# Side-chain swaps in a minibinder for 5-formyltetrahydrofolate cyclo-ligase

The target is a bacterial 5-formyltetrahydrofolate cyclo-ligase.

Target sequence: MPTSSQDDTRKYIRKVRRDLDDEYRDRASIDIQLRLLRSNFFYASKHIACYISMPDEVDTSMVFDRAWRAGKSIYAPVVDEHRQLRFVRVLRKTRLKKSQFGLWEPVCGEEIPPKKLDVVVTPLVAINRQLHRIGMGGGYYDSTFSFLNHNRSWLRPKLIGLAFECQKVEKITPNPWDIRLYRFFSNAN

Starting binder sequence: MVPFRVFQLYYRARKQFGLNAEKVVEFLRSKGVSNDELLEIVDEFGPDDDGAPDFYDEMRELIEQ

Backbone model:
């Protein structure tokens, strides 16, 4: 469960993010995605998980497009039981349905075990320099990737965040079960 | 249910043309989106878009004419 201070930060940052100017949001999303797409993390990966972005999130459409053009396998999260995520392969023709949580999910497709992913583009509300993140509060990524806490070095997958500058905060008090990101990209120079 | 390709094109159209139903439909048709797929957009996005009920009505009219 998130702490009270995480809830306050989550609410504040979600409002600031939601209130971003549309043109700025579009330009920043392009810049942020290009930083990921030009990285060795993306270049070297064969199996990528990536969230399907909601309008107020950093857009991920370029990540999907580039993965398809490069012949990489890309997977989208599907909510499962016990705060777990399944990762289902998506193609341009894959049909999407809106879940009961308001998230877009693939209707069907080939699944990949989380341990077999190379890179996971992980949604976040807030991030700090210590790579602690605040998510939406459900703990789905923390639960699904909890095995990374047990295997300390050179773990796959690498969890990568995408963040607007306004999502950077100075302090986050993590819960013991929270998973740290490996890295994040933002639109700061 | 909407194909991922069509989902991405719709978001692109809305970013570029906002609530201009004629331009949104024209753009989507120019990208090969079928009338059936256009109706799927209306059905999937319309119920959750509180601020734009007239837009989806206009889309449906353009599709069904």
């Amino acid at each position: 469960m998130p702490t009270s201070s995480q809830d306050d930060t989550r609410k504040y940052i979600r409002k600031v993010r939601r209130d971003l100017d549309d043109e700025y949001r579009d330009r920043a999303s392009i810049d942020i995605q290009l930083r990921l797409l030009r990285s060795n993390f993306f270049y070297a990966s064969k199996h990528i998980a990536c969230y399907i972005s909601m309008p107020d999130e950093v857009d991920t459409s370029m990540v999907f497009d580039r993965a398809w053009r490069a012949g990489k396998s890309i997977y989208a999260p599907v909510v499962d039981e016990h705060r777990q995520l399944r990762f289902v392969r998506v193609l341009r023709k894959t049909r999407l349905k809106k879940s009961q949580f308001g998230l877009w999910e693939p209707v069907c497709g080939e699944e990949i075990p989380p341990k077999k992913l190379d890179v996971v583009v992980t949604p976040l509300v807030a991030i700090n320099r210590q790579l602690h993140r605040i998510g939406m509060g459900g703990g789905y990524y923390d639960s699904t990737f909890s095995f990374l806490n047990h295997n300390r070095s050179w773990l796959r997958p690498k969890l990568i965040g995408l963040a607007f500058e306004c999502q950077k905060v100075e302090k986050i008090t993590p819960n013991p079960w929270d998973i740290r990101l490996y890295r994040f990209f933002s639109n700061a120079n | 249910m909407v194909p991922f390709r069509v989902f991405q094109l719709y978001y692109r159209a809305r970013k570029q043309f906002g609530l201009n139903a004629e331009k949104v439909v024209e753009f989507l048709r120019s990208k090969g989106v079928s009338n059936d797929e256009l109706l799927e957009i209306v059905d999937e996005f319309g119920p959750d878009d509180d601020g734009a009920p007239d837009f989806y009505d206009e889309m449906r009219e353009l599709i069904e004419q």

Every structure and outcome here is a computational prediction, unconfirmed by experiment.

## Y11R

Problem: Should the binder swap Y11R go into affinity maturation?

Solution: Yes; it is predicted to boost binding greatly. In binder helix 1, Y11 rests against target P55, whereas arginine hydrogen-bonds to target S53, including its backbone. A long hydrogen-bond donor seems to suit this polar spot. The candidate becomes the parent sequence, the best design so far, on which the next swap is made.

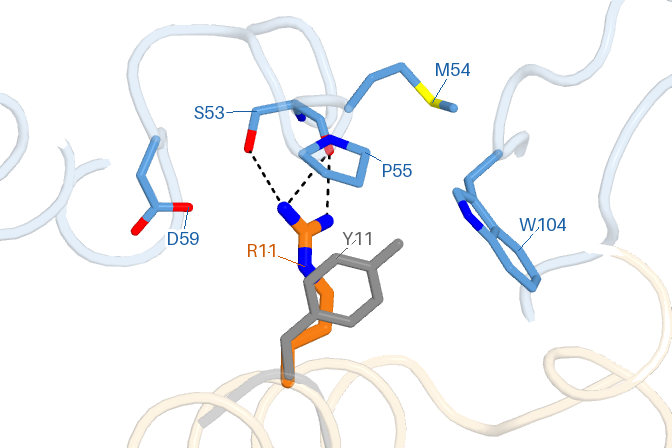
Y11R near target S53 and P55, with the old side chain gray, the new one orange and target residues blue. Each close-up shows one of several predicted models, with close polar atoms joined by dashes; the text follows the consensus of the predictions, so the two can differ.

## P3K

Problem: Is P3K harmful or helpful to the complex?

Solution: Neither; it is predicted to be roughly neutral. In the binder's opening loop, proline and lysine both lean on target R95, so the longer side chain finds no new partner. The parent sequence stands.

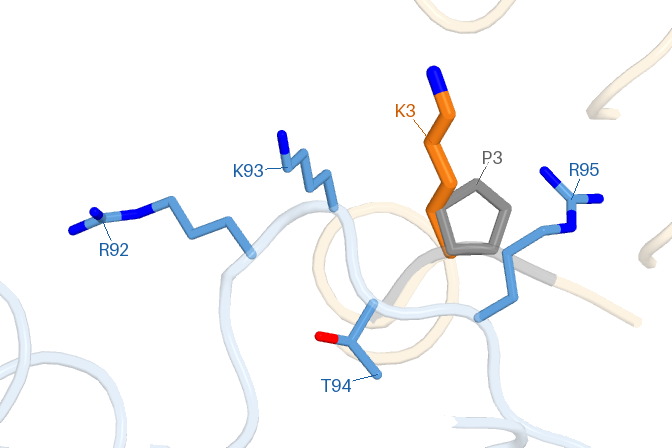
P3K near target K93 and R95.

## F7L

Problem: Is the F7L candidate going to bind worse?

Solution: Yes, worse, by prediction. F7, in helix 1, touches target I52, L96 and W104; leucine keeps only W104. Binder V2 gains contact with W104, but P3 loses target R95, and F4 loses its packing and backbone hydrogen bond with target R92. The smaller side chain probably underfills this hydrophobic patch, and the swap is dropped.

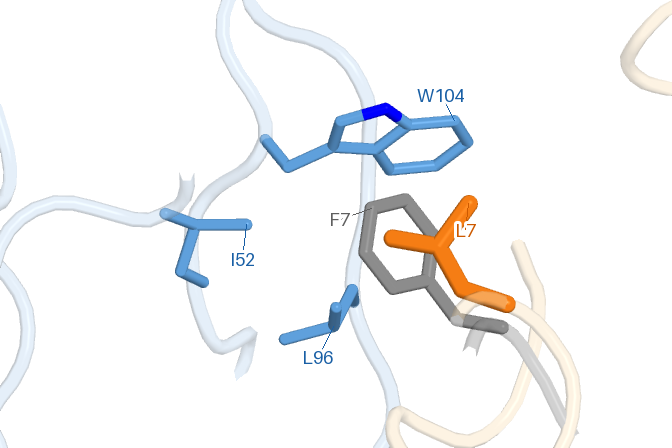
F7L with target I52, L96 and W104.

## E44D

Problem: Does E44D improve binding over the parent sequence?

Solution: No, computed binding is on a par. Either acid lies against target W104 from binder helix 3, so the shorter one apparently suffices. Binder P3 also picks up target K93, without evident benefit. E44 stays.

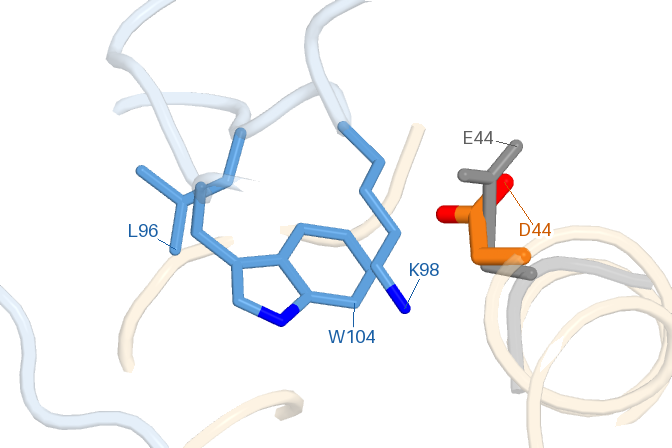
E44D near target K98 and W104.

## P3Y

Problem: Does P3Y leave the target bound more firmly?

Solution: Yes, more firmly in the model. Where proline meets only target R95, tyrosine also reaches K93. Its broad ring plausibly offers a surface for both long side chains. P3Y joins Y11R in the parent sequence.

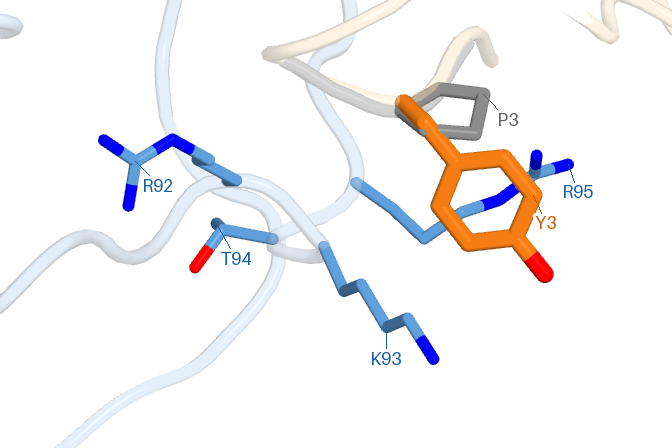
P3Y beside target K93 and R95.

## R12K

Problem: Is binding impaired by R12K?

Solution: No, it is expected to be preserved. R12, in helix 1, only grazes target D65, and lysine has no lasting partner, so there seems little to lose. The parent sequence is unchanged.

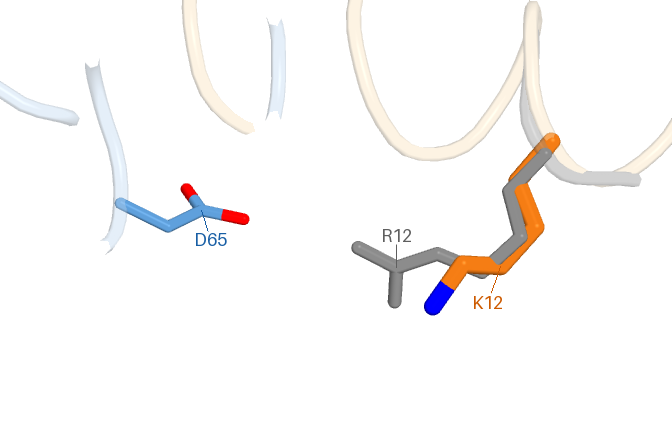
R12K near target D65.

## F7V

Problem: Should F7V go into affinity maturation?

Solution: No; it is predicted to undermine binding severely. Valine still touches target L96 and W104 but loses I52. Being hydrophobic is apparently not enough without phenylalanine's reach. F7 stays.

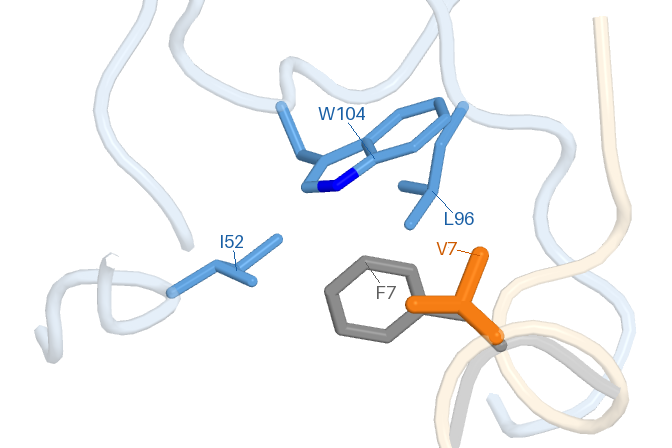
F7V with target I52, L96 and W104.

## M1A

Problem: Does M1A harm or help the complex?

Solution: Neither, according to the model. At the binder's N-terminus, alanine gives up methionine's contacts with target K97 and V107 but keeps the packing and backbone hydrogen bond with R95. The lost contacts appear dispensable, and the parent sequence stands.

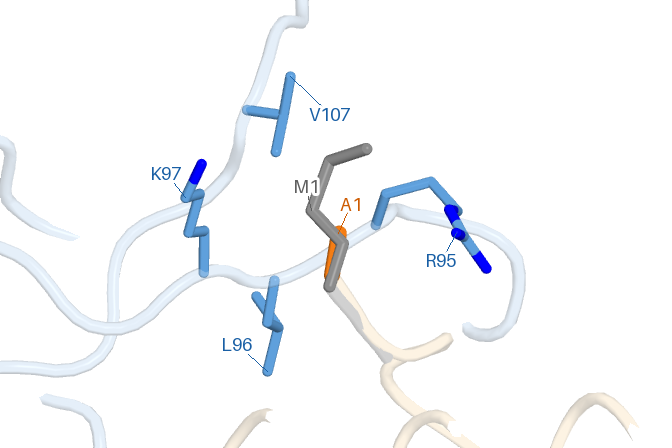
M1A near target R95, K97 and V107.

## Q8V

Problem: Will the Q8V candidate bind worse?

Solution: Yes, predicted binding is worse. From helix 1, Q8 hydrogen-bonds to target D65 and the S61 backbone while lying against W68. Valine merely touches S61. Its short, nonpolar side chain cannot replace the amide's bonds, which likely explains the decline. Q8 is retained.

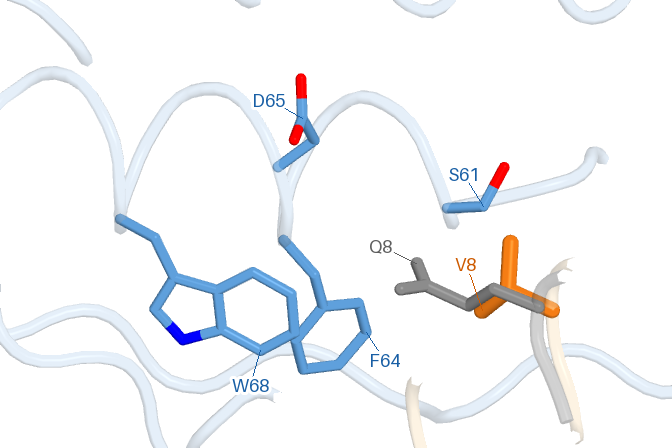
Q8V with target S61, D65 and W68.

## R12L

Problem: Compared with the parent sequence, does R12L improve binding?

Solution: No, modelled binding is comparable. Leucine loses arginine's faint contact with target D65 and finds no stable replacement. Even the positive charge here seems unimportant. The swap is set aside.

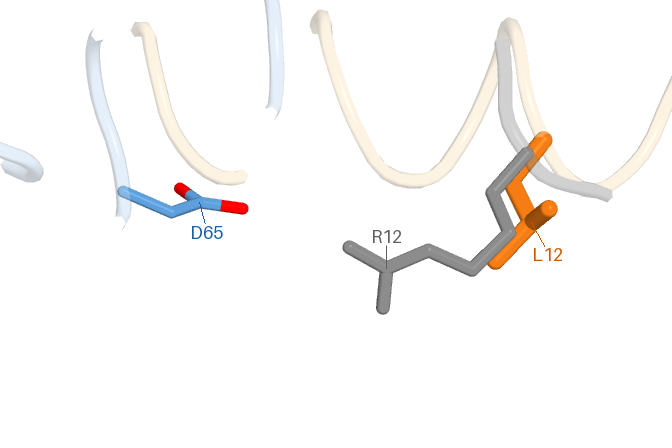
R12L near target D65.

## F7Q

Problem: Does F7Q hold the target more firmly?

Solution: No, far less firmly, by prediction. Glutamine keeps target L96 and W104 but misses I52, and binder Q8 loses its bond to the target's S61 backbone. New contacts from binder M1 to L96 and V2 to W104 do not compensate. A polar amide seems a poor substitute for a ring on this hydrophobic patch, so F7 remains.

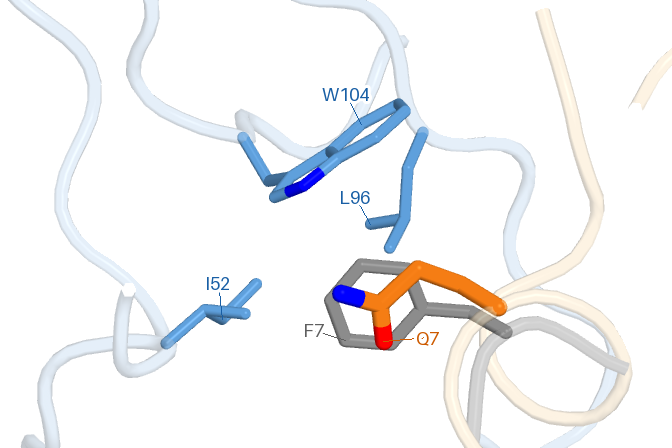
F7Q with target I52, L96 and W104.

## F4V

Problem: Does F4V impair binding?

Solution: Yes, the predicted impairment is large. F4, early in helix 1, nestles among target I52, F64, W68, V90, R92 and L96, with backbone hydrogen bonds to R92 and T94. Valine adds packing against T94 but loses I52, F64 and the R92 bond, while binder Q8 loses its bond to target S61. Valine is probably too small for this pocket and is not kept.

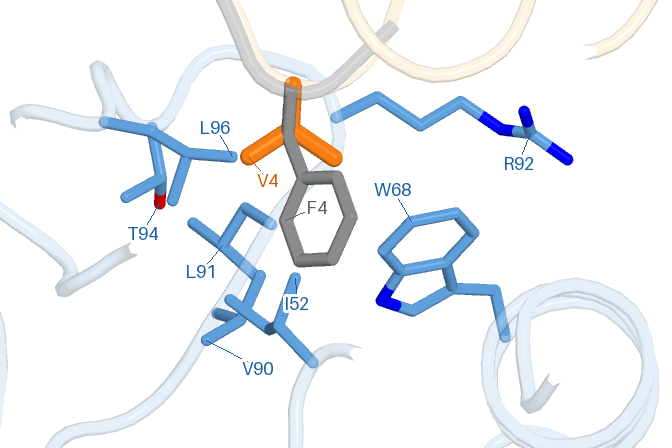
F4V among target I52, W68, V90, R92, T94 and L96.

## Y3D

Problem: Does Y3D belong in affinity maturation?

Solution: No; it is expected to weaken binding. Aspartate in the opening loop forms a salt bridge with target K93 but loses R95, while binder M1 gains target L96. Spanning both basic residues seems worth more than pairing charges with one. Y3 stays.

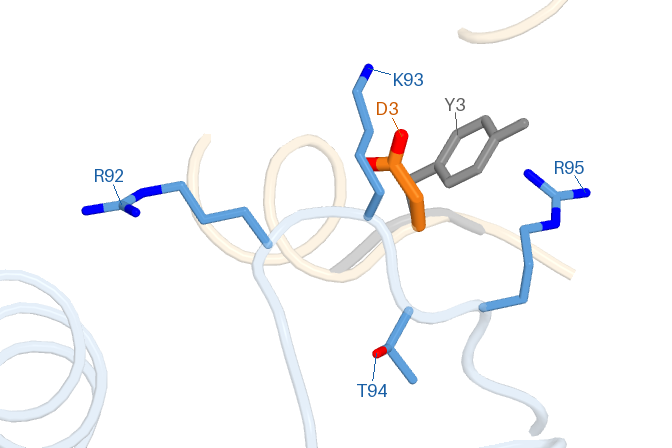
Y3D beside target K93 and R95.

## R5E

Problem: Is R5E harmful or helpful?

Solution: Neither; the computed effect is about neutral. In helix 1, glutamate keeps arginine's packing and backbone hydrogen bond with target R92, and adds packing and a salt bridge with K93. Binder M1 also gains target L96. These additions bring no clear benefit, perhaps because water competes for the charges. The parent sequence stands.

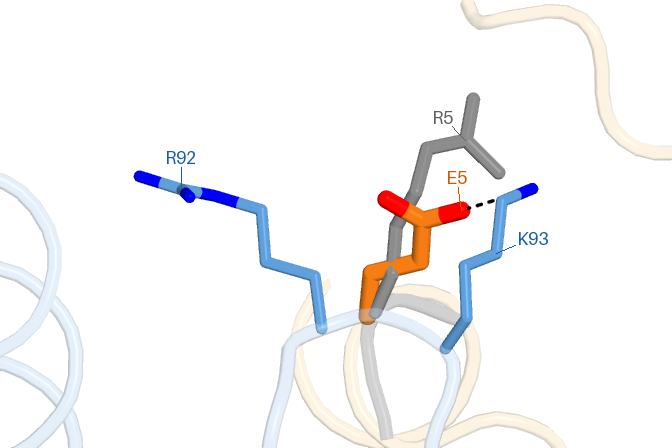
R5E near target R92 and K93.

## F4L

Problem: Is the F4L candidate going to bind worse?

Solution: Yes, far worse in the prediction. Leucine retains target W68, V90, L96 and the T94 backbone bond, but loses I52, F64 and all contact with R92. Binder Q8 again loses its bond to target S61. Like valine, leucine appears unable to fill the space the ring occupies. F4 is retained.

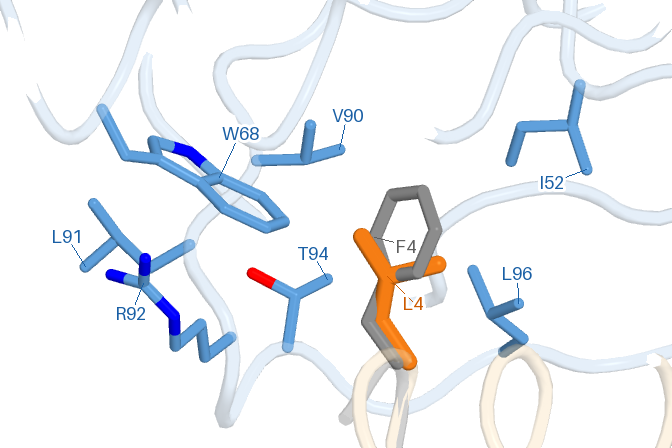
F4L among target I52, W68, V90, R92, T94 and L96.

## E44R

Problem: Does the E44R version show improved binding?

Solution: No, predicted binding declines sharply. Glutamate sits against target W104, which arginine only brushes. That change alone hardly explains so large a drop. Since aspartate is tolerated, a positive charge near target K98 may be to blame. E44 stays.

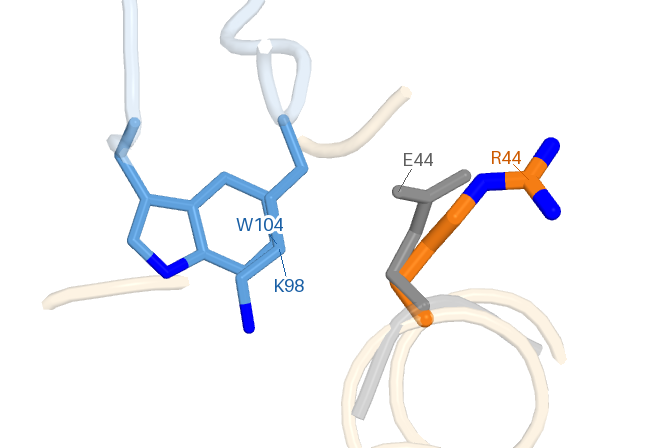
E44R near target K98 and W104.

## R5Y

Problem: Is the target bound more firmly with R5Y?

Solution: No, about as firmly in the model. Tyrosine keeps the packing and backbone bond with target R92 and adds K93, while binder F4 stops packing against R92. Position 5 seems to contribute mainly through its backbone. The parent sequence is unchanged.

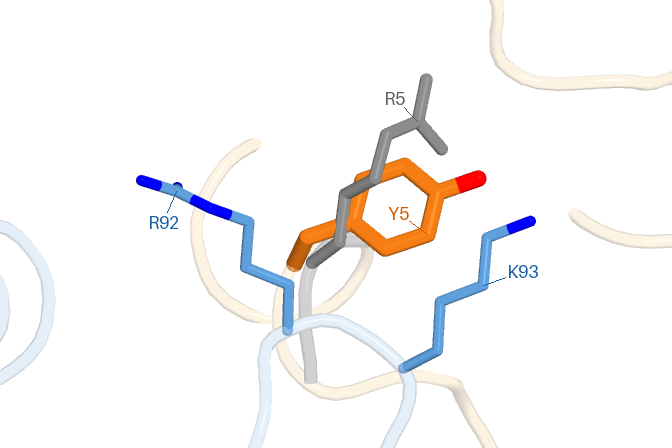
R5Y near target R92 and K93.

## What the target wants

The best design carries P3Y+Y11R. Its interface is modelled with confidence, and it is predicted to bind far better than the starting binder.

Final binder sequence: MVYFRVFQLYRRARKQFGLNAEKVVEFLRSKGVSNDELLEIVDEFGPDDDGAPDFYDEMRELIEQ

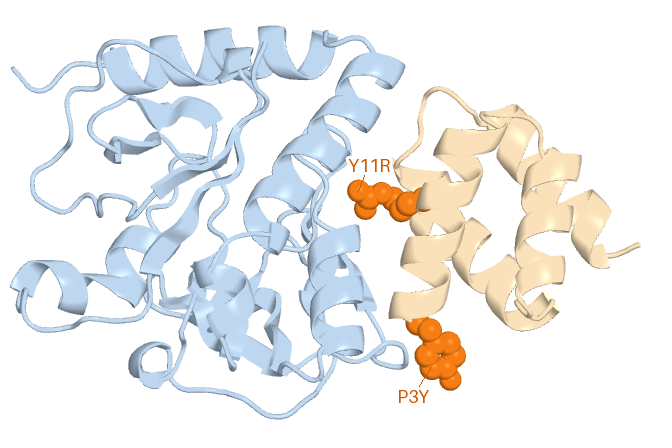
The whole final complex, with the target pale blue, the binder pale orange and the side chains that differ from the start as orange spheres.

The predictions favor phenylalanine at binder positions 4 and 7, where the rings cover a hydrophobic region around target I52 and L96. Every replacement tried at either position loses I52 and fares worse.

Around this core, they favor long hydrogen-bonding side chains: R11 for target S53, and Q8 for target S61 and D65. Tyrosine is preferred at binder position 3, spanning target K93 and R95, and either acid suits position 44, beside target W104. Binder positions 1, 5 and 12 tolerate the swaps tried. The binder's salt bridges from K15 to target D26 and D59, E40 to R95, and D48 to K98 remain untested.

The predictions argue against smaller or polar side chains at binder positions 4 and 7, valine at 8, trading Y3 for aspartate, and arginine at 44.